Interviewer: How does a minibinder hold on to a surface where acidic and basic side chains crowd beside a hydrophobic patch? That is the problem at this site on the bacterial flavoprotein WrbA.

The target sequence is: MSPAKTLLIVYHSQSGNTERLARCVAEGASEAEGVSVRCLRAFDAGVDDLARCDGLLLGTPENFGTMSGALKDFFDRTFYPLEGQLTGLPYAVFVSAGNDGTNAVREIGRIANGYGWREVAPACIARGEVTETHLGECRDLGRAMAEGLAMGVF

The starting binder is: MRPLPSREALERVFRRYFPDPEIARYLGRRLERELAREAAGGDEAALEEALERFFRIFALPFARYLEGYLPPEERPPALQRVFEDVADRVFGR

A model of the two together, with the target as the first chain:
Amino acid sequence: MSPAKTLLIVYHSQSGNTERLARCVAEGASEAEGVSVRCLRAFDAGVDDLARCDGLLLGTPENFGTMSGALKDFFDRTFYPLEGQLTGLPYAVFVSAGNDGTNAVREIGRIANGYGWREVAPACIARGEVTETHLGECRDLGRAMAEGLAMGVF
Amino acid sequence: MRPLPSREALERVFRRYFPDPEIARYLGRRLERELAREAAGGDEAALEEALERFFRIFALPFARYLEGYLPPEERPPALQRVFEDVADRVFGR
């Protein structure tokens, strides 16, 4: 039977840390029933992917106090083609950072407000070396997002 | 060791809190799978951990659902009652 909902994960990774988080997000999300999980690097994701998803997870390193250029490029390419069409889309964020990560989350949130998206879970921020605790939290985030979509409560 | 509750028994507990029968059925099925995964080891502590993880994962979906049914002050006690009733059914307490 085809899945009824699609969860899109869009991420960028420089050193591999955010990719490790994204793999765990996707792994956790895949435990839900009735949800198709698509995990794409930001440069590979576009208007069609975003337009067809029912929920969104955004992953980025925080480098130089902000989100990756690749994730910003994804927003630059998708905002105007889809302006006004994604109001209410549930989303959440995961970030790999040296010692903070909160500014990347804040800046993503400002852009998300422009689309009208709704943040449905607190951001997961992995500070410093990526640990099994961070990976577990990302796995839980992915599953919580997917289960909420499957239940139809987001 | 007490046998695990059936999917239908778990669904009946969830129906007390989730009027939409499709949601209660979904939750019963999902919890049954979590418990069965851990029951192969026969360890009650593992079952308790699985139950706690289930409710941690579903905390946000539950909260969002209850916004349509309960005033804010009733939501935290209702979530606790769901957990307690399910735990009672699983462990026979």

Designer: It has to cover the nonpolar surface while accommodating both kinds of charge, here using its second and third helices. All the structures and outcomes are computed, not measured, so they may be mistaken.

Interviewer: In the binder's third helix, Ile57 rests against the target's Arg143 and Ala144. What comes of changing isoleucine 57 to leucine?

Designer: Predicted affinity decreases sharply, so the starting design remains the running best. Leucine touches the target's Asp140 and Arg143 but misses Ala144, and the binder's Arg56 loses its salt bridge to Asp140. The two side chains are the same size, so the position of the branch probably matters.

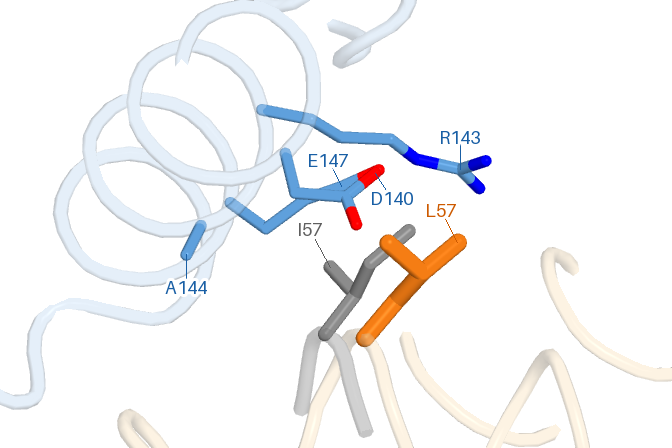
Isoleucine 57 to leucine, with the old side chain gray, the new one orange, and target residues including Asp140, Arg143 and Ala144 blue. Here and below, any dashes link polar atoms that lie close in one sampled model; a bond that most other predictions lack is treated as absent in the text.

Interviewer: Arg30, in the second helix, forms salt bridges with the target's Glu33 and Glu147 and a hydrogen bond to its Glu31 backbone, while lying near its positive Arg143. What about arginine 30 to tyrosine?

Designer: That design is expected to be a weaker binder, and arginine stays. Tyrosine lies against the target's Arg143 and Glu147 and hydrogen-bonds to Arg143, which apparently does not make up for two lost salt bridges.

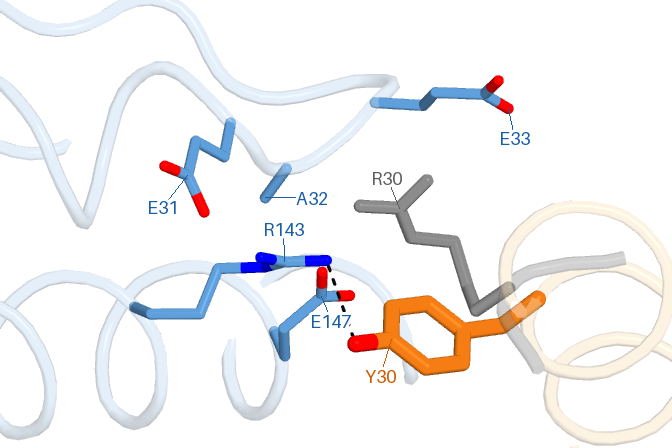
Arginine 30 to tyrosine, near the target's Glu31, Glu33, Arg143 and Glu147.

Interviewer: On the third helix, Arg64 touches the target's Val153 and Phe154, close to the like charge of its Arg118. How does arginine 64 to methionine fare?

Designer: Predicted affinity is about the same, and the swap is not kept. Methionine preserves both nonpolar contacts, which suggests that arginine's hydrocarbon stem does the useful work and that the nearby positive charge costs little.

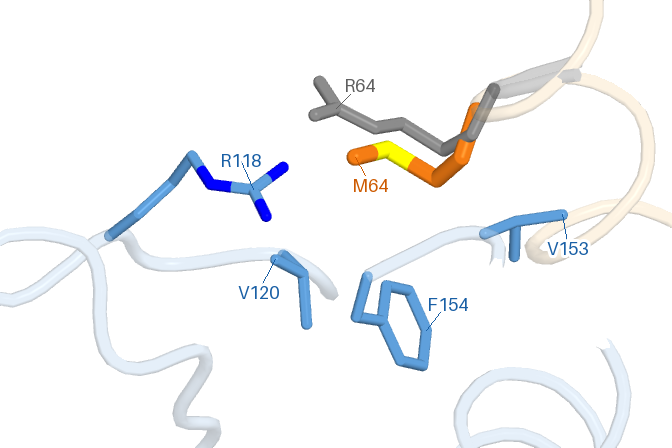
Arginine 64 to methionine, with the target's Arg118, Val153 and Phe154.

Interviewer: Phe62, on the same helix, leans on the target's Met151. What happens with phenylalanine 62 to leucine?

Designer: The modelled interface improves, making this the running best. Leucine only grazes Met151, but the binder's Leu60 now reaches the target's Ala144 and the binder's Arg33 pairs with the target's Glu33, although Arg64 slips off the target's Val153. A smaller side chain may let the helices settle more favorably.

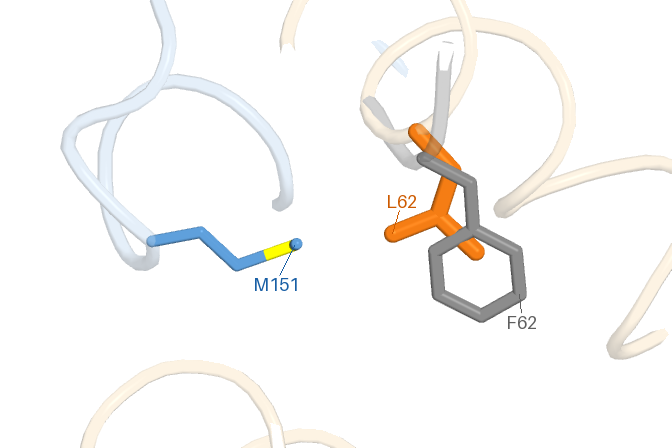
Phenylalanine 62 to leucine, beside the target's Met151.

Interviewer: With Leu62 carried forward, the binder's Ile57 contacts the target's Asp140, Arg143 and Ala144. What does isoleucine 57 to tryptophan do?

Designer: Predicted affinity decreases, so isoleucine remains. Tryptophan gains a hydrogen bond to Asp140, but neither it nor the binder's Leu60 touches Ala144. The bulky ring may hold the helix away from that small residue.

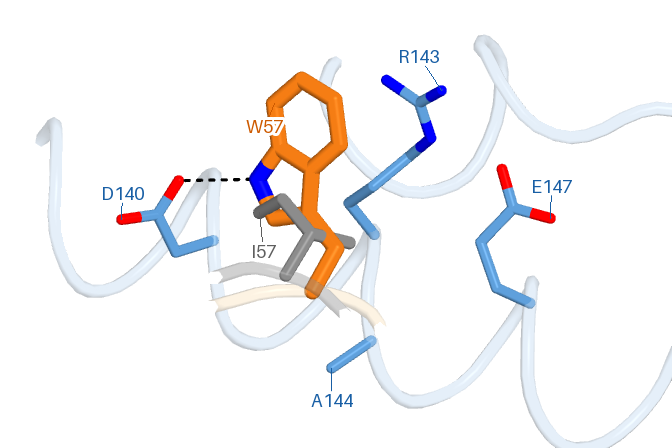
Isoleucine 57 to tryptophan, facing the target's Asp140, Arg143 and Ala144.

Interviewer: Its neighbor Phe58 lies against the target's Glu147 and Met151. And phenylalanine 58 to leucine?

Designer: The modelled interface holds about level, and the running best stands. Leucine touches only Glu147, while the binder's Pro61 picks up the target's Phe154 and Leu62 closes on its Met151. Those gains may offset the missing ring.

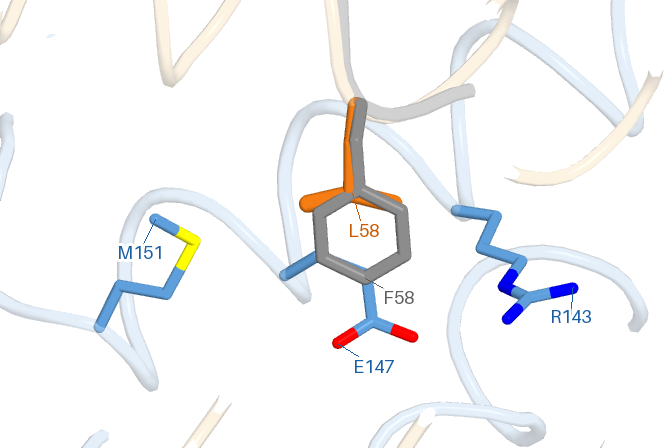
Phenylalanine 58 to leucine, with the target's Arg143, Glu147 and Met151.

Interviewer: Back at the binder's Ile57, set against the target's Asp140, Arg143 and Ala144, what follows from isoleucine 57 to histidine?

Designer: The modelled interface deteriorates greatly, and the swap is dropped. Histidine hydrogen-bonds to both Asp140 and Arg143, yet it misses Ala144, as does the binder's Leu60. Leucine, tryptophan and histidine all give up that alanine, so a close nonpolar fit seems worth more here than added hydrogen bonds.

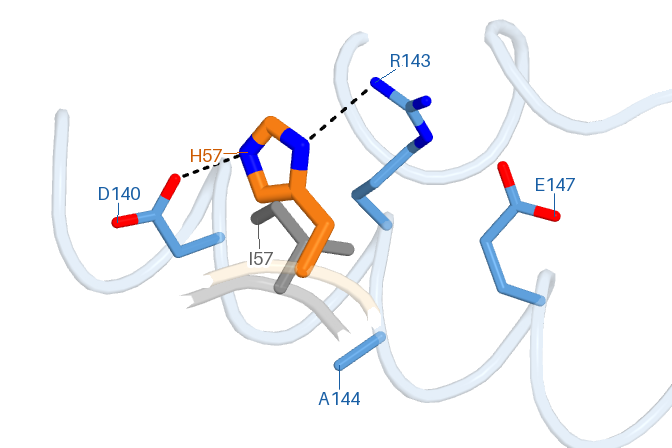
Isoleucine 57 to histidine, opposite the target's Asp140, Arg143 and Ala144.

Interviewer: The binder's Arg64 now touches the target's Val120 and Phe154, still near its Arg118. What about arginine 64 to aspartate?

Designer: This is expected to be a much weaker binder, so arginine is retained. No reliable bound arrangement emerges, leaving no new contacts to interpret. Since methionine was tolerated, my inference is that this hydrophobic patch accepts a long carbon chain but not a short, strongly hydrated carboxylate.

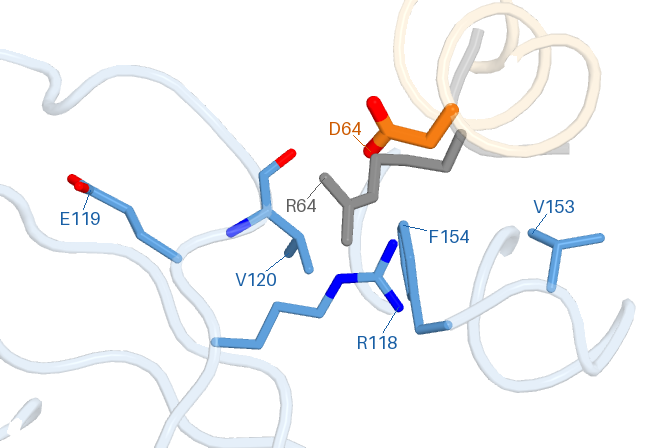
Arginine 64 to aspartate, overlaid on the earlier design's pose near the target's Arg118, Val120 and Phe154.

Interviewer: Arg33, in the binder's second helix, makes a salt bridge with the target's Glu33. How does arginine 33 to leucine compare?

Designer: There is little change in predicted affinity, and the swap is not adopted. Leucine hardly reaches the glutamate. That bridge may be dispensable because the binder's Arg29 and Arg30 can pair with the same residue.

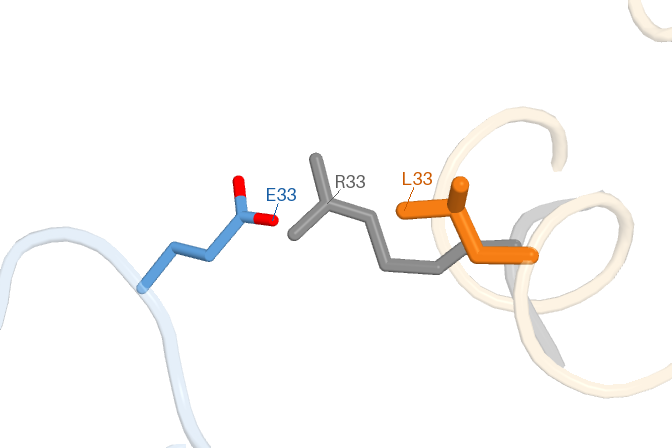
Arginine 33 to leucine, next to the target's Glu33.

Interviewer: On the third helix, Glu67 pairs with the target's Arg118. What is the effect of glutamate 67 to tryptophan?

Designer: The modelled interface deteriorates, so glutamate stays. Tryptophan finds no lasting contact with the target, and the likely cost is a salt bridge lost with nothing in return.

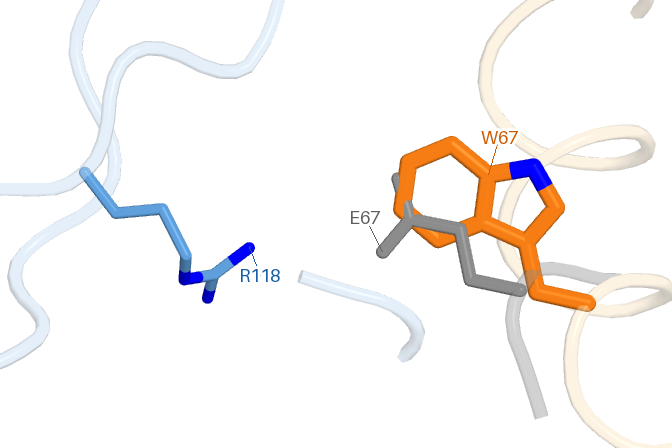
Glutamate 67 to tryptophan, with the target's Arg118.

Interviewer: The binder's Phe58 still meets the target's Glu147 and Met151. What does phenylalanine 58 to methionine bring?

Designer: Predicted affinity increases, and this design, carrying Met58 and Leu62, becomes the running best. Methionine touches only Glu147, just as leucine did at this position, so the contacts do not explain the gain. Its flexible, unbranched chain might simply fit more easily.

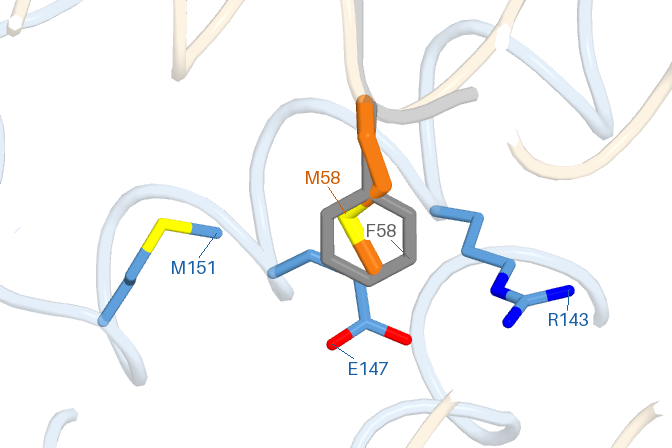
Phenylalanine 58 to methionine, near the target's Arg143, Glu147 and Met151.

Interviewer: The binder's Leu62 just brushes the target's Met151. What happens on changing leucine 62 to arginine?

Designer: Predicted affinity decreases steeply, and leucine is kept. The binder cannot be placed on the target with confidence, so any reason is tentative. Phenylalanine and leucine are both nonpolar, and a charge here may be costly to bury or may disturb the binder's own fold.

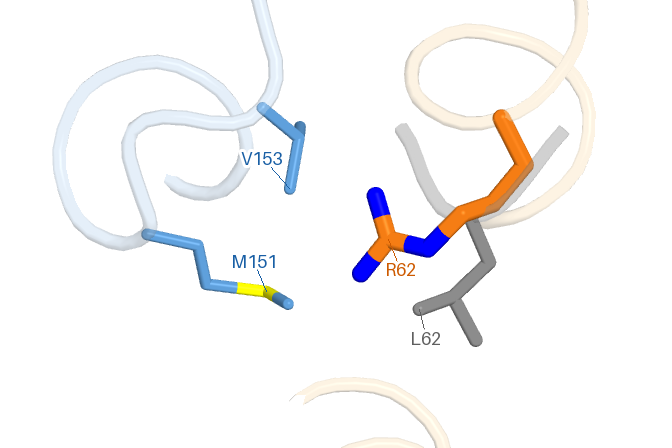
Leucine 62 to arginine, with the target's Met151 and Val153.

Interviewer: Glu84, in the binder's fourth helix, has no consistent contact with the target. What about glutamate 84 to glutamine?

Designer: It is expected to bind about equally well, and the running best is unchanged. Glutamine does not engage the target either, which is presumably why removing the charge matters so little.

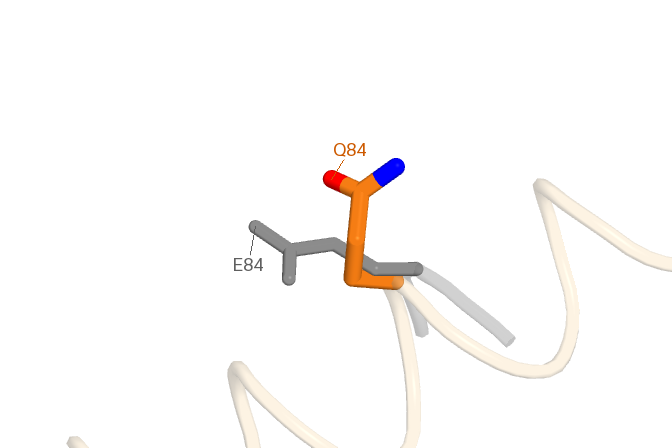
Glutamate 84 to glutamine, with no target residue near enough to draw.

Interviewer: In the second helix, Tyr26 hydrogen-bonds to the target's Glu147 and covers its Ala150 and Met151. How does tyrosine 26 to arginine turn out?

Designer: A weaker binder is expected, so tyrosine remains. Arginine forms a salt bridge with Glu147, touches the target's Glu33 and hydrogen-bonds to that residue's backbone, but it leaves Ala150 and Met151. Tyrosine probably suits this boundary because its hydroxyl serves the acid while its ring covers nonpolar surface.

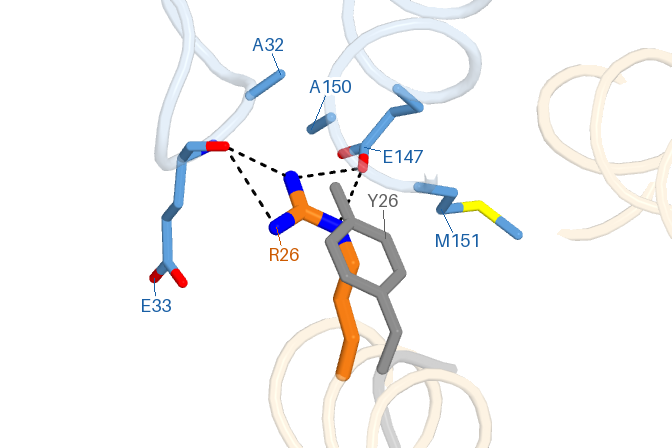
Tyrosine 26 to arginine, among the target's Glu33, Glu147, Ala150 and Met151.

Interviewer: The binder's Arg33 now lies against the target's Glu33 as well as pairing with its charge. And arginine 33 to methionine?

Designer: The modelled interface is about as good as before, and the swap is left behind. Methionine still touches the glutamate, without a salt bridge. As with leucine, this position seems not to need its charge.

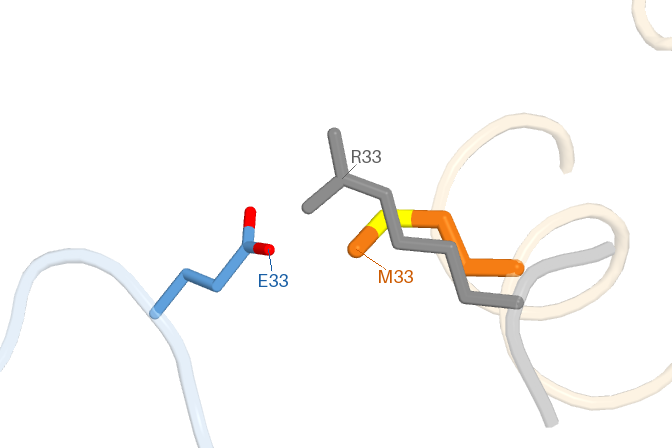
Arginine 33 to methionine, beside the target's Glu33.

Interviewer: One helical turn away, the binder's Arg29 also forms a salt bridge with the target's Glu33. What does arginine 29 to asparagine do?

Designer: Predicted affinity stays roughly level, so the running best holds. The shorter asparagine scarcely contacts the glutamate, but the binder's Arg30 and Arg33 probably supply enough positive charge.

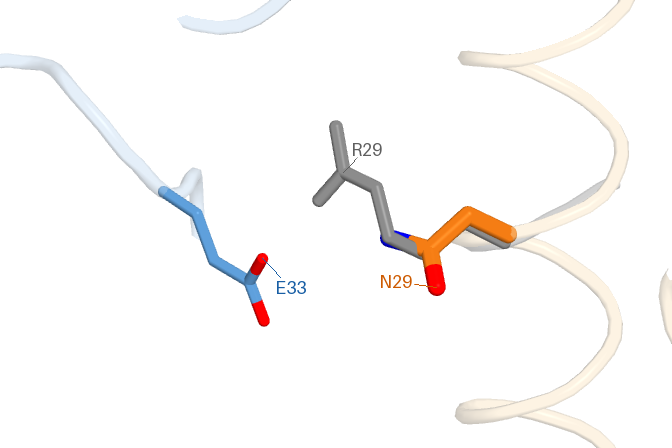
Arginine 29 to asparagine, near the target's Glu33.

Interviewer: Which design comes out best overall?

Designer: The one combining phenylalanine 62 to leucine with phenylalanine 58 to methionine. It is expected to be a much stronger binder than the start, and its interface is modelled with confidence.

Its sequence is: MRPLPSREALERVFRRYFPDPEIARYLGRRLERELAREAAGGDEAALEEALERFFRIMALPLARYLEGYLPPEERPPALQRVFEDVADRVFGR

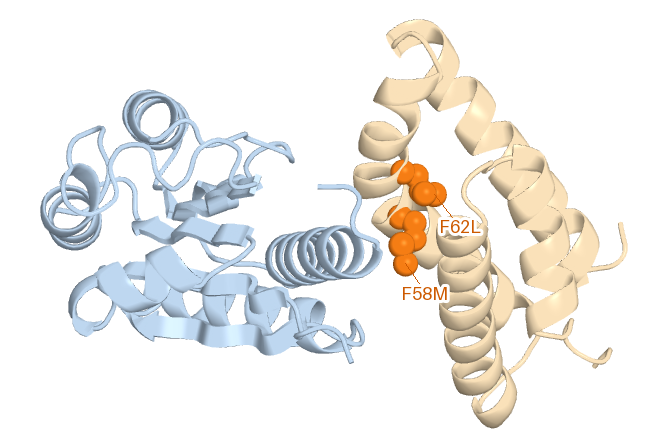
The whole final complex, with the target pale blue, the binder pale orange, and the changed side chains Met58 and Leu62 as orange spheres.

Interviewer: So what does this target want from a binder?

Designer: The predictions favor a closely fitted nonpolar center on the binder's third helix: isoleucine at 57 against the target's Ala144, flexible methionine at 58, and leucine at 62. The binder's Leu60, Pro61 and Tyr65 extend that surface, though no swap tests them. Position 64 appears to need a long side chain that can lie against the target's Phe154.

Around that center, they favor the binder's Tyr26 spanning polar and nonpolar surface, Arg30 pairing with the target's Glu33 and Glu147, and Glu67 facing the target's Arg118. The charges at binder positions 29, 33 and 84 look individually dispensable. What the predictions disfavor is leucine, tryptophan or histidine at 57, arginine at 62, aspartate at 64, aromatic rings in place of the salt bridges at 30 and 67, and new polar contacts at 26 or 57 that come at the expense of nonpolar fit.